# Editing a minibinder against a phosphopantothenoylcysteine decarboxylase-like protein

The site poses a problem of mixed chemistry: aliphatic and aromatic side chains lie among charged residues and exposed backbone groups. A binder has to cover the nonpolar surface while finding partners for any polar groups it takes out of water. The target is a protein from Opisthokonta, or possibly one domain of it, annotated as similar to phosphopantothenoylcysteine decarboxylase (accession Q8BZB2). The binder is an 80-residue miniprotein that initially meets it through helices 1 and 3.

Target sequence: MEEPRKPENPNFTNLLIFATGSVATIKLPLLVQSLSEFDVNIRVIVSPSATRFLFAEDIQSIEKIAPIYRNEDEWAQPWARGDTVLHIELRKWAEVMLIAPLSANSLAAMAAGMCPGLGLSVVRAWDTTMRKKILVAPAMNTQMWLHPLTAQQLDVLRSWGWVKILDPVAKLLACGDLGVGGMMEVTDIIAEVIKEVELVKMNDV

Starting binder: GEESEDLDEVLDLIEEFGIDPEEFLAMLREHADDGDIAHIRVEDFPGSIDDRVKRVLAQLFAFLSPEEQRELRRELEASR

The predicted pose of the binder on its target:
């Protein structure tokens, strides 16, 4: 039953995906599966709160495509072994990072420079030279999205120059109210990620 | 999970996945026992809802208190 995962292809772009604690994490298996159809190597980080939205078979389906890292993987081995620091290893490996979904709580932590966990530690250690992009897909309910702090925190991310915001969807709800804050459609996220992957390939020649 | 967190996550799922509040209310009413407490299984959710979403909803719903179920109904009725 356990078939070996295909080895990473050195000619492919390295894509790191980080899922945080939003109900939109239910879409992560589809996102990983769809992106795997392109010339990318994928590695996945899931936050503790994101794991509530993934069943064992979801984890297994992702693991057939990409390794999954969790907070405890940073501390799985004693520091005395001389091993590399995992979040540094991941940020060096990644050529493009996608945070999908980016929850309201993780947005706040990111904007404040807090890194409680593996994924936000990668973000905190990110290459500031503008060569590598982080794409973020915020996902939160309408009230959170419309809160003044959300706009303020997104402006902080924009000011860094290497973060691209993948705008939440706006749609008219059945009740007549405008719903905003839902994660960008998976097909649109894929298009944006692959656009960045193509830019990385152009610069590698 | 935390009782207020579970209700908020149910409401967030309804919003994120565009679940029709009237359809959801109809399902709650059909499966209510003794008037206002619903006992919901995965197969009881409308077919329009994605299977993964149904499974998460069923897990969260199992932990909602009667008061949280009444609050959910009020929120859905207000959004109609």
């Amino acid at each position: 039953m356990e078939e070996p995962r295909k080895p990473e292809n050195p000619n492919f772009t390295n894509l790191l995906i980080f899922a945080t604690g939003s109900v939109a994490t239910i879409k992560l298996p589809l996102l990983v599966q769809s992106l795997s159809e392109f010339d990318v190597n994928i590695r996945v980080i899931v936050s503790p709160s994101a794991t509530r939205f993934l069943f064992a078979e979801d984890i297994q389906s992702i693991e057939k495509i990409a390794p999954i890292y969790r907070n405890e993987d940073e501390w799985a081995q004693p520091w005395a072994r001389g091993d590399t620091v995992l979040h540094i290893e991941l940020r060096k490996w990644a050529e493009v990072m996608l945070i999908a979904p980016l929850s309201a709580n993780s947005l706040a932590a990111m904007a404040a420079g807090m890194c409680p966990g593996l994924g936000l530690s990668v973000v905190r250690a990110w290459d500031t030279t503008m060569r590598k992009k982080i794409l973020v897909a915020p996902a939160m309910n309408t009230q959170m999205w419309l809160h003044p702090l959300t706009a303020q925190q997104l402006d902080v991310l924009r000011s860094w120059g290497w973060v691209k915001i993948l705008d939440p969807v706006a749609k008219l709800l059945a009740c007549g109210d405008l719903g905003v804050g839902g994660m960008m459609e998976v097909t649109d996220i894929i298009a944006e990620v692959i656009k960045e992957v193509e830019l990385v390939k152009m610069n590698d020649v | 999970g935390e009782e207020s967190e579970d209700l908020d996550e149910v409401l967030d799922l309804i919003e994120e996945f565009g679940i029709d509040p009237e359809e959801f209310l109809a399902m709650l009413r059909e499966h209510a026992d003794d008037g206002d407490i619903a006992h919901i299984r995965v197969e009881d959710f409308p077919g329009s809802i994605d299977d993964r979403v149904k499974r998460v909803l069923a897990q969260l719903f199992a932990f909602l208190s009667p008061e949280e179920q009444r609050e959910l109904r009020r929120e859905l009725e207000a959004s109609r």

All structures and binding effects here are computed predictions, with no experimental measurement behind them. Each design is made from, and compared with, the best one so far, called the incumbent.

1. The edit p.Glu5Trp replaces a helix 1 glutamate that forms a salt bridge with target Arg52. It is predicted to destabilize the complex greatly, and the starting binder remains the incumbent. The variant cannot be placed reliably on the target, so its contacts are unknown. One possibility is that the bulky indole is hard to accommodate near the beginning of the helix.

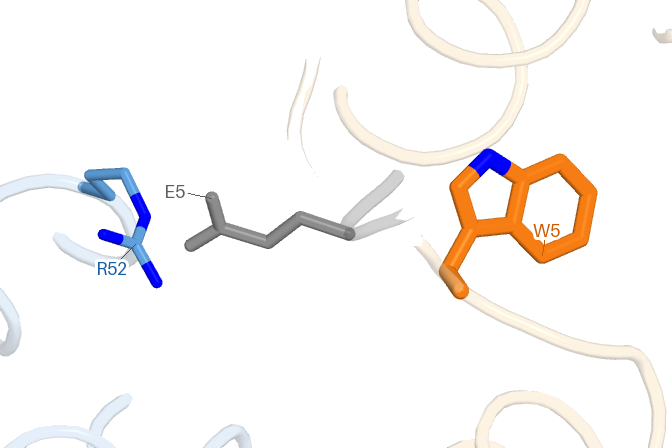
The edit p.Glu5Trp is laid onto the incumbent's pose beside target Arg52, with the old side chain gray, the new one orange and target residues blue. Here and below, any dashes link polar atoms that lie close in one sampled model; the text goes by what most predictions agree on, which may be fewer bonds.

2. This design combines p.Glu15Asn and p.Glu16Val in helix 1. Binder Glu15 touches target Asn141 and hydrogen-bonds to the side chain and backbone of Thr142. Binder Glu16 lies against target Val23, Ala24 and Gly182, pairs with Lys27 and hydrogen-bonds to the Met183 backbone. Together the edits are predicted to destabilize the complex severely, and neither is kept. No trustworthy pose emerges. The shorter side chains may fall short of their partners, but the effect cannot be assigned to either edit alone.

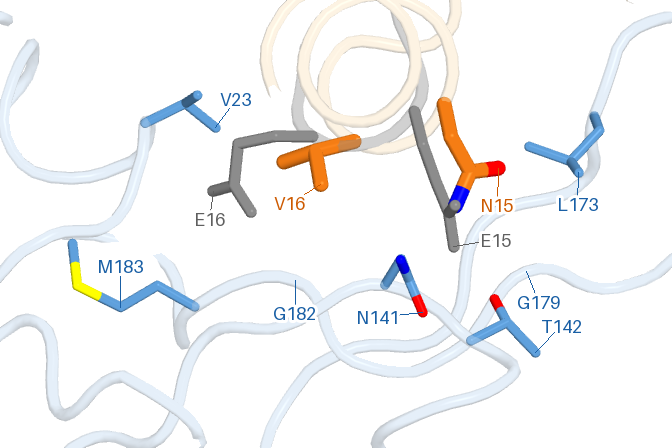
The edits p.Glu15Asn and p.Glu16Val are shown with target Val23, Asn141, Thr142, Gly182 and Met183.

3. With p.Glu16Lys, the charge is reversed on the binder glutamate that engages target Lys27 and the Met183 backbone. The substitution is predicted to destabilize the complex greatly and is dropped. The binding geometry is too uncertain to supply new contacts, although repulsion between the new lysine and target Lys27 is a reasonable inference.

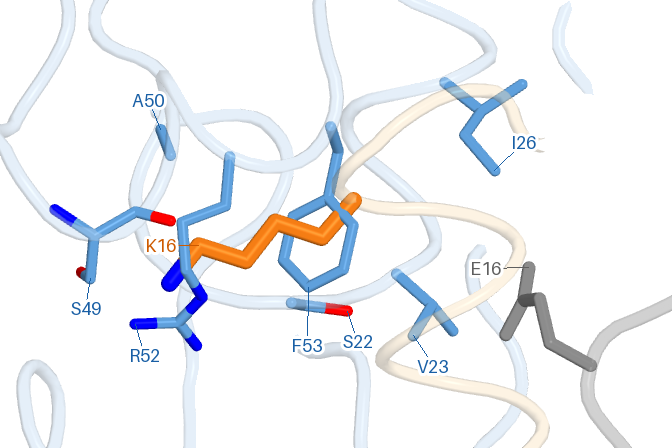
The edit p.Glu16Lys is overlaid on the incumbent's pose, with target residues including Val23, Ile26, Arg52 and Phe53.

4. In the loop after helix 1, p.Gly18Asn replaces a glycine that has no persistent contact with the target. The edit is predicted to stabilize the complex, and this design becomes the incumbent. Binder Asn18 hydrogen-bonds to the backbone of target Leu172 and Ala174 and rests against Leu173. Binder Glu15 also reaches that leucine, while binder Glu16 loses touch with target Ala24 and Gly182. An amide can both donate and accept hydrogen bonds, which probably suits the exposed backbone at the end of this target strand.

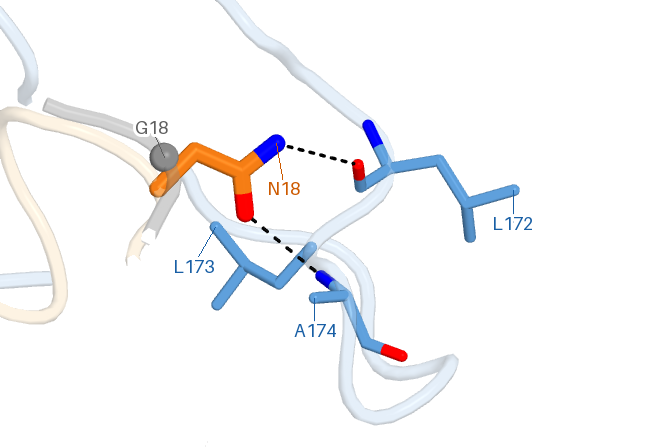
The edit p.Gly18Asn appears beside target Leu172, Leu173 and Ala174.

5. The edit p.Glu16Tyr replaces a glutamate that now touches target Val23, pairs with Lys27, bonds to the Met183 backbone and uses its own backbone to bond to Lys171. It is predicted to stabilize the complex and is carried forward. Binder Tyr16 keeps the Lys171 bond and fits against target Val23, Ala24, Lys27, Gly182 and Met183. Elsewhere, packing lapses between binder Glu15, Pro21 and Val53 and target Thr142, Cys175 and Ile26, respectively. The salt bridge is therefore dispensable in the model, perhaps because the ring fills this recess without the cost of desolvating a charge.

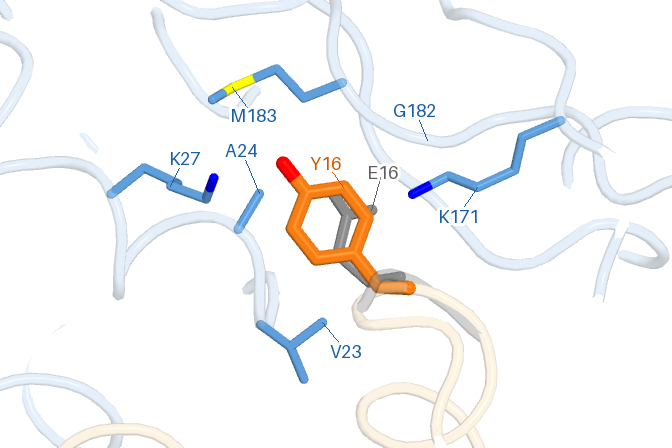
The edit p.Glu16Tyr is drawn among target Val23, Ala24, Lys27, Lys171, Gly182 and Met183.

6. In helix 3, p.Val56Phe enlarges a residue that sits against target Ile26, Phe53 and Phe55. This change is predicted to destabilize the complex, so valine stays. The phenylalanine meets the same target residues, and the contacts alone do not explain the result. The space may simply suit a compact side chain better than a ring.

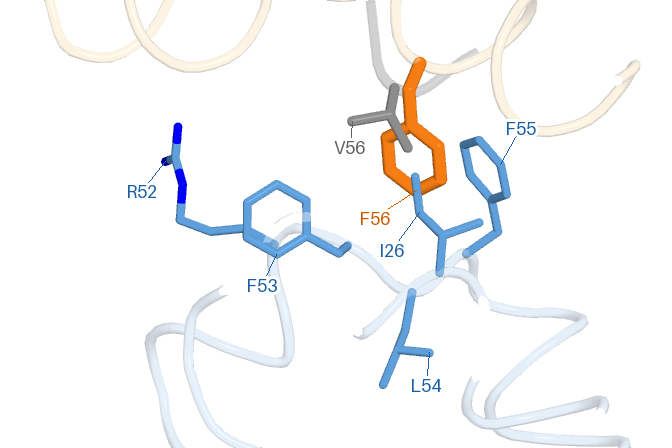
The edit p.Val56Phe is shown with target Ile26, Arg52, Phe53, Leu54 and Phe55.

7. The edit p.Glu9Ile changes a helix 1 glutamate that pairs with target Arg52 and leans on Phe53. It is predicted to stabilize the complex, giving a new incumbent. Binder Ile9 retains the Phe53 contact without the salt bridge, and binder Gln59 regains a contact with target Phe55 that it has in the starting design. A hydrocarbon side chain is plausibly a better neighbor for the aromatic ring, and binder Glu5 is still available to pair with the arginine.

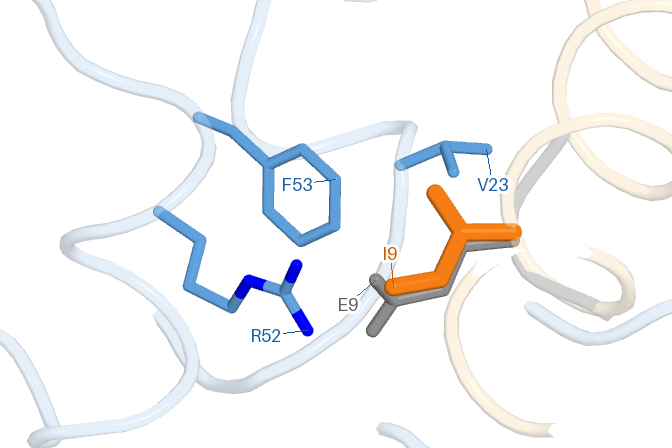
The edit p.Glu9Ile appears with target Val23, Arg52 and Phe53.

8. About a turn along helix 1, p.Asp12His replaces an aspartate that touches target Val23 and hydrogen-bonds to Asn141. Histidine is predicted to destabilize the complex and is not retained. It contacts target Val23, Met140 and Asn141, and its hydrogen bond goes to the Asn141 backbone instead of the side chain. Touching more of the target is not enough here, which suggests that the charge or bonding geometry of the small carboxylate matters.

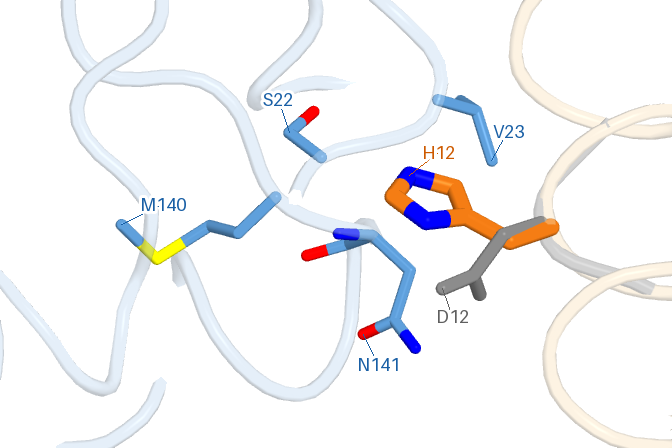
The edit p.Asp12His is drawn with target Ser22, Val23, Met140 and Asn141.

9. This design pairs p.Gln59Lys with p.Leu60Phe in helix 3, where the glutamine rests on target Phe55 and the leucine only grazes target Arg52. The pair is predicted to stabilize the complex, and both edits enter the incumbent. Binder Lys59 trades the Phe55 contact for a hydrogen bond to the backbone of target Arg52, while binder Phe60 lies against target Arg52 and Phe53. The binder's own Arg52 gains a bond to the target Phe53 backbone, and binder Tyr16 loses contact with target Lys27. Aromatic packing and backbone bonding may both help, but their contributions cannot be separated.

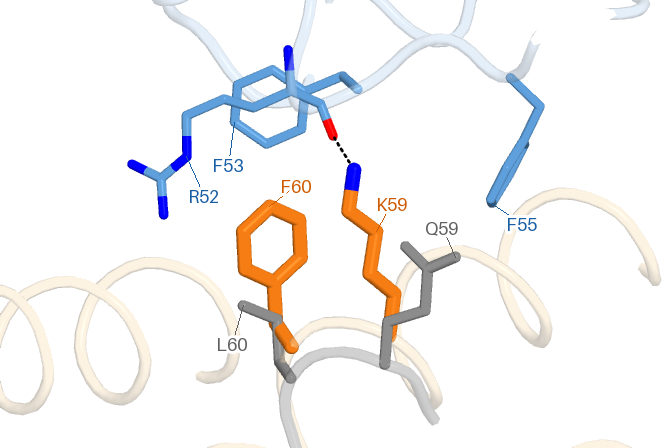
The edits p.Gln59Lys and p.Leu60Phe are shown beside target Arg52, Phe53 and Phe55.

10. With p.Val56Asn, an amide replaces the binder valine that currently touches target Ile26 and Phe55. The predicted stability of the complex is essentially unchanged, and the incumbent keeps valine. Asparagine preserves those contacts, adds target Phe53 and hydrogen-bonds to its backbone. Binder Arg52 loses its bond to that same backbone while settling against target Pro29 and Asp58. The exchange of hydrogen-bonding partners may roughly cancel out, and size seems to matter more than polarity at this position.

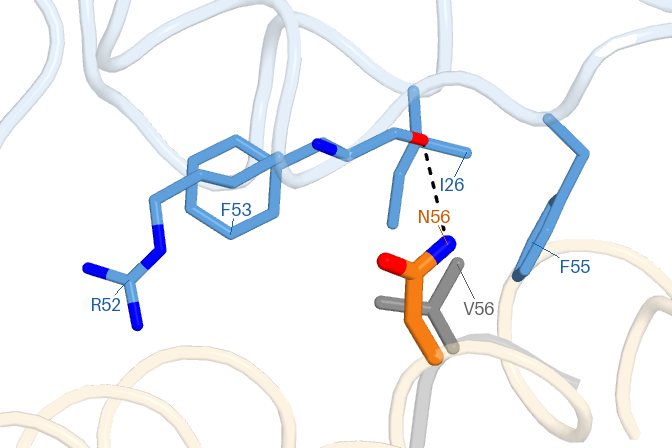
The edit p.Val56Asn appears with target Ile26, Arg52, Phe53 and Phe55.

11. The edit p.Arg52Trp changes the binder's helix 3 arginine, which lies against target Ile26 and Phe55, bonds to the Phe53 backbone and forms a salt bridge with Asp58. It is predicted to destabilize the complex greatly and is discarded. Tryptophan retains only the Ile26 contact. Arginine probably fits because it combines a flexible hydrocarbon stem with a charged, hydrogen-bonding tip, a combination that a rigid, neutral indole cannot reproduce.

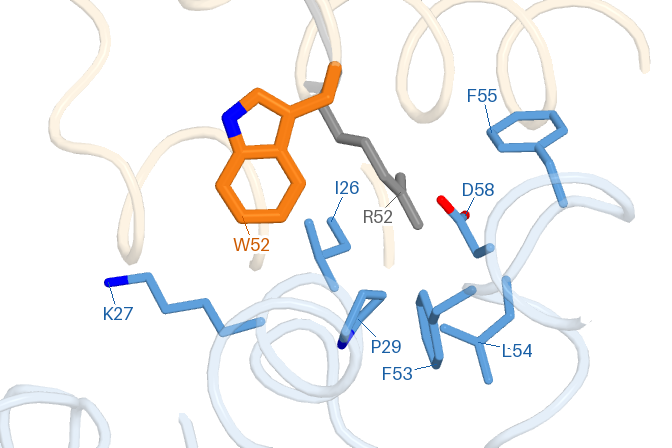
The binder edit p.Arg52Trp is drawn with target residues including Ile26, Phe53, Phe55 and Asp58.

12. In p.Asp12Thr, a hydroxyl-bearing residue replaces the binder aspartate that meets target Val23 and bonds to Asn141. The edit is predicted to destabilize the complex, so the incumbent stands. Threonine still touches Val23, and it both contacts and hydrogen-bonds to Asn141, leaving no obvious lost interaction to blame. Taken with the histidine result, this hints at a preference for the carboxylate itself.

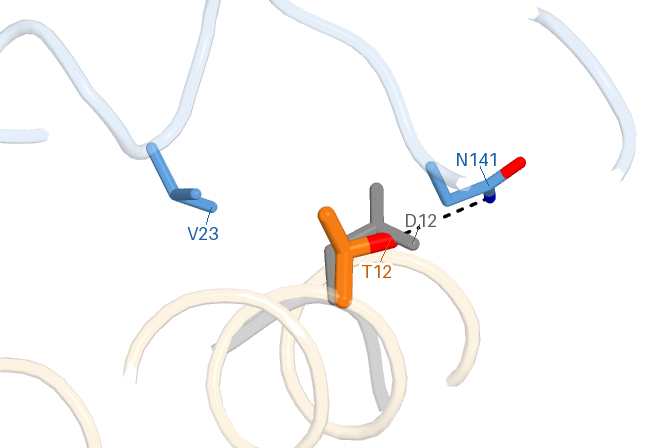
The edit p.Asp12Thr is shown next to target Val23 and Asn141.

13. At the end of helix 1, p.Phe17His alters a ring that rests against target Ile26 and Lys27. This swap is predicted to destabilize the complex and is set aside. Histidine keeps only Ile26, while binder Tyr16 picks up target Lys27 and loses Met183. The smaller, more polar ring likely provides poorer cover for the isoleucine and the aliphatic part of the lysine.

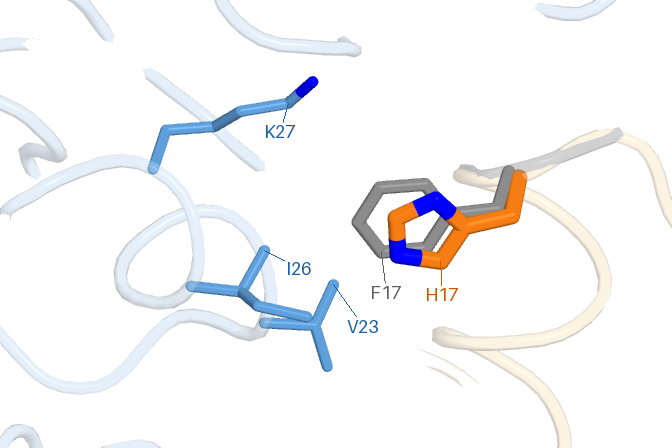
The edit p.Phe17His appears with target Val23, Ile26 and Lys27.

14. The edit p.Glu5Leu replaces the binder glutamate that is salt-bridged to target Arg52. It is predicted to leave the complex about as stable as before, and glutamate is retained. Leucine makes only glancing contact with the arginine, so this salt bridge appears to contribute little net stability. The tryptophan result in design 1 may thus reflect bulk or shape more than lost charge, although the two edits are made in different backgrounds.

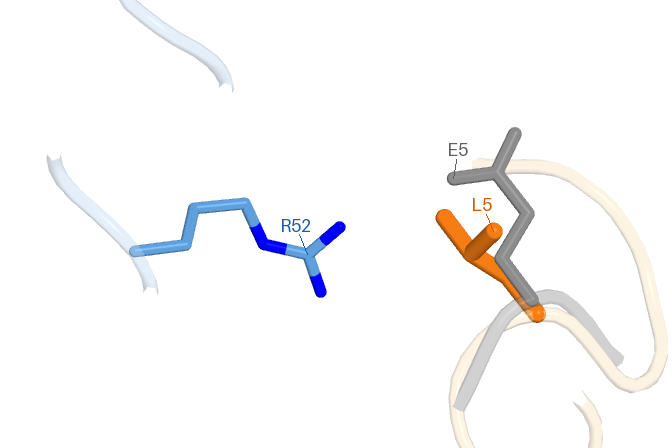
The edit p.Glu5Leu is drawn beside target Arg52.

15. With p.Asn18Leu, a nonpolar residue of similar size replaces the loop asparagine that bonds to the backbone of target Leu172 and Ala174 and touches Leu173. The edit is predicted to destabilize the complex severely and is not kept. Leucine finds no lasting contact, and the binder shifts on the target. Binder Tyr16 loses its backbone bond to target Lys171 and its contact with Met183, while binder Lys59 comes against target Phe55. The amide's hydrogen bonds probably anchor the loop and help position the neighboring helix.

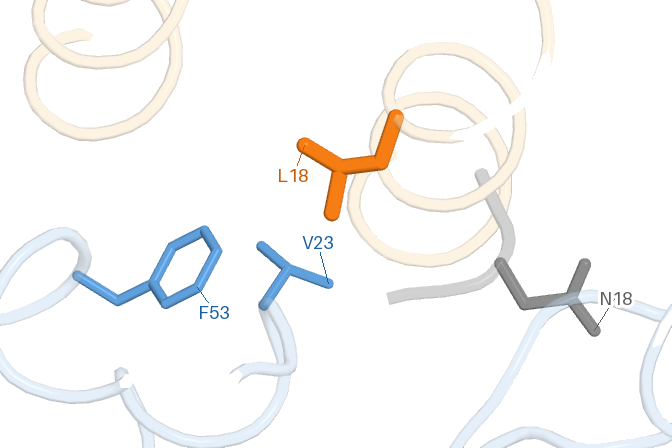
The edit p.Asn18Leu is shown with target Val23 and Phe53, the earlier binder being laid onto the variant's pose.

16. The edit p.Asn18Phe puts an aromatic ring in place of the same asparagine, with its contacts to target Leu172, Leu173 and Ala174. It is predicted to destabilize the complex, and asparagine stays. The ring lies against target Lys171 and Leu173, but the amide's hydrogen bonds are gone, as is the backbone bond from binder Tyr16 to target Lys171. Its packing may offer partial compensation, which would explain a milder penalty than leucine's.

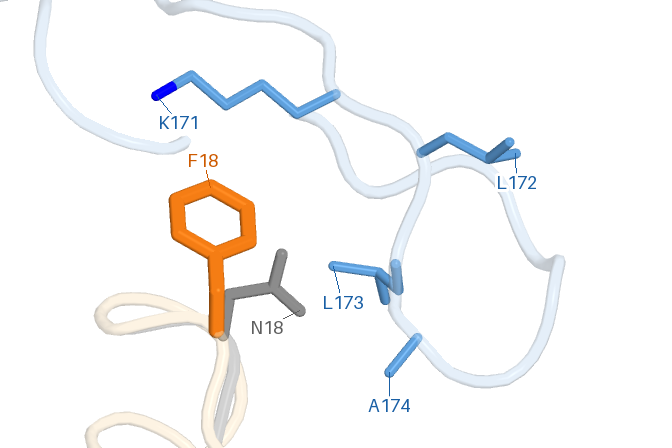
The edit p.Asn18Phe appears with target Lys171, Leu172, Leu173 and Ala174.

The best binder overall is design 9, which carries p.Glu9Ile, p.Glu16Tyr, p.Gly18Asn, p.Gln59Lys and p.Leu60Phe. Together these edits are predicted to stabilize the complex greatly relative to the start, and the interface is modelled with confidence.

Final binder: GEESEDLDIVLDLIEYFNIDPEEFLAMLREHADDGDIAHIRVEDFPGSIDDRVKRVLAKFFAFLSPEEQRELRRELEASR

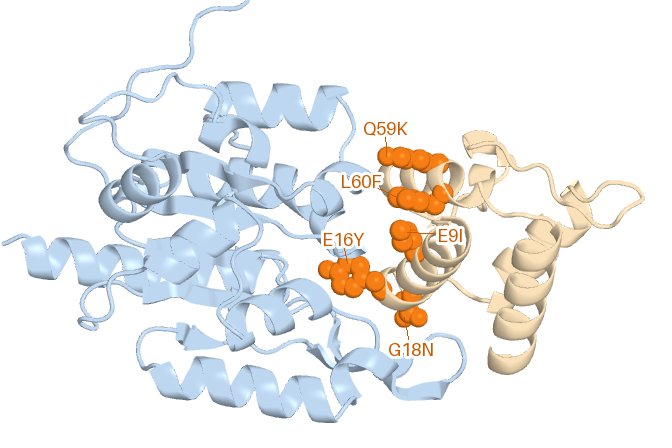
The whole final complex has the target in pale blue and the binder in pale orange, with side chains that differ from the start as orange spheres.

For this target, the predictions favor a binder that covers the nonpolar surface around target Val23, Ile26, Phe53 and Phe55 and hydrogen-bonds to nearby backbone. On binder helix 1, that means isoleucine at position 9, aspartate at 12, tyrosine at 16 and phenylalanine at 17, followed by a loop asparagine at 18 to engage the end of the target strand. On helix 3, they favor arginine at 52 facing target Asp58, a compact valine or asparagine at 56, and lysine at 59 with phenylalanine at 60, which are supported only as a pair. Binder Asp6, Leu13, Glu15, Asp20 and Arg55 also contact the target in the final model, but no design tests them individually. Position 5 accepts either glutamate or leucine.

The predictions disfavor large aromatic rings at binder positions 5, 52 and 56, lysine at 16, histidine or threonine at 12, histidine at 17 and the combination of Asn15 with Val16. They also disfavor nonpolar replacements for Asn18, where hydrogen bonds to the target backbone appear to be worth more than added hydrophobic surface.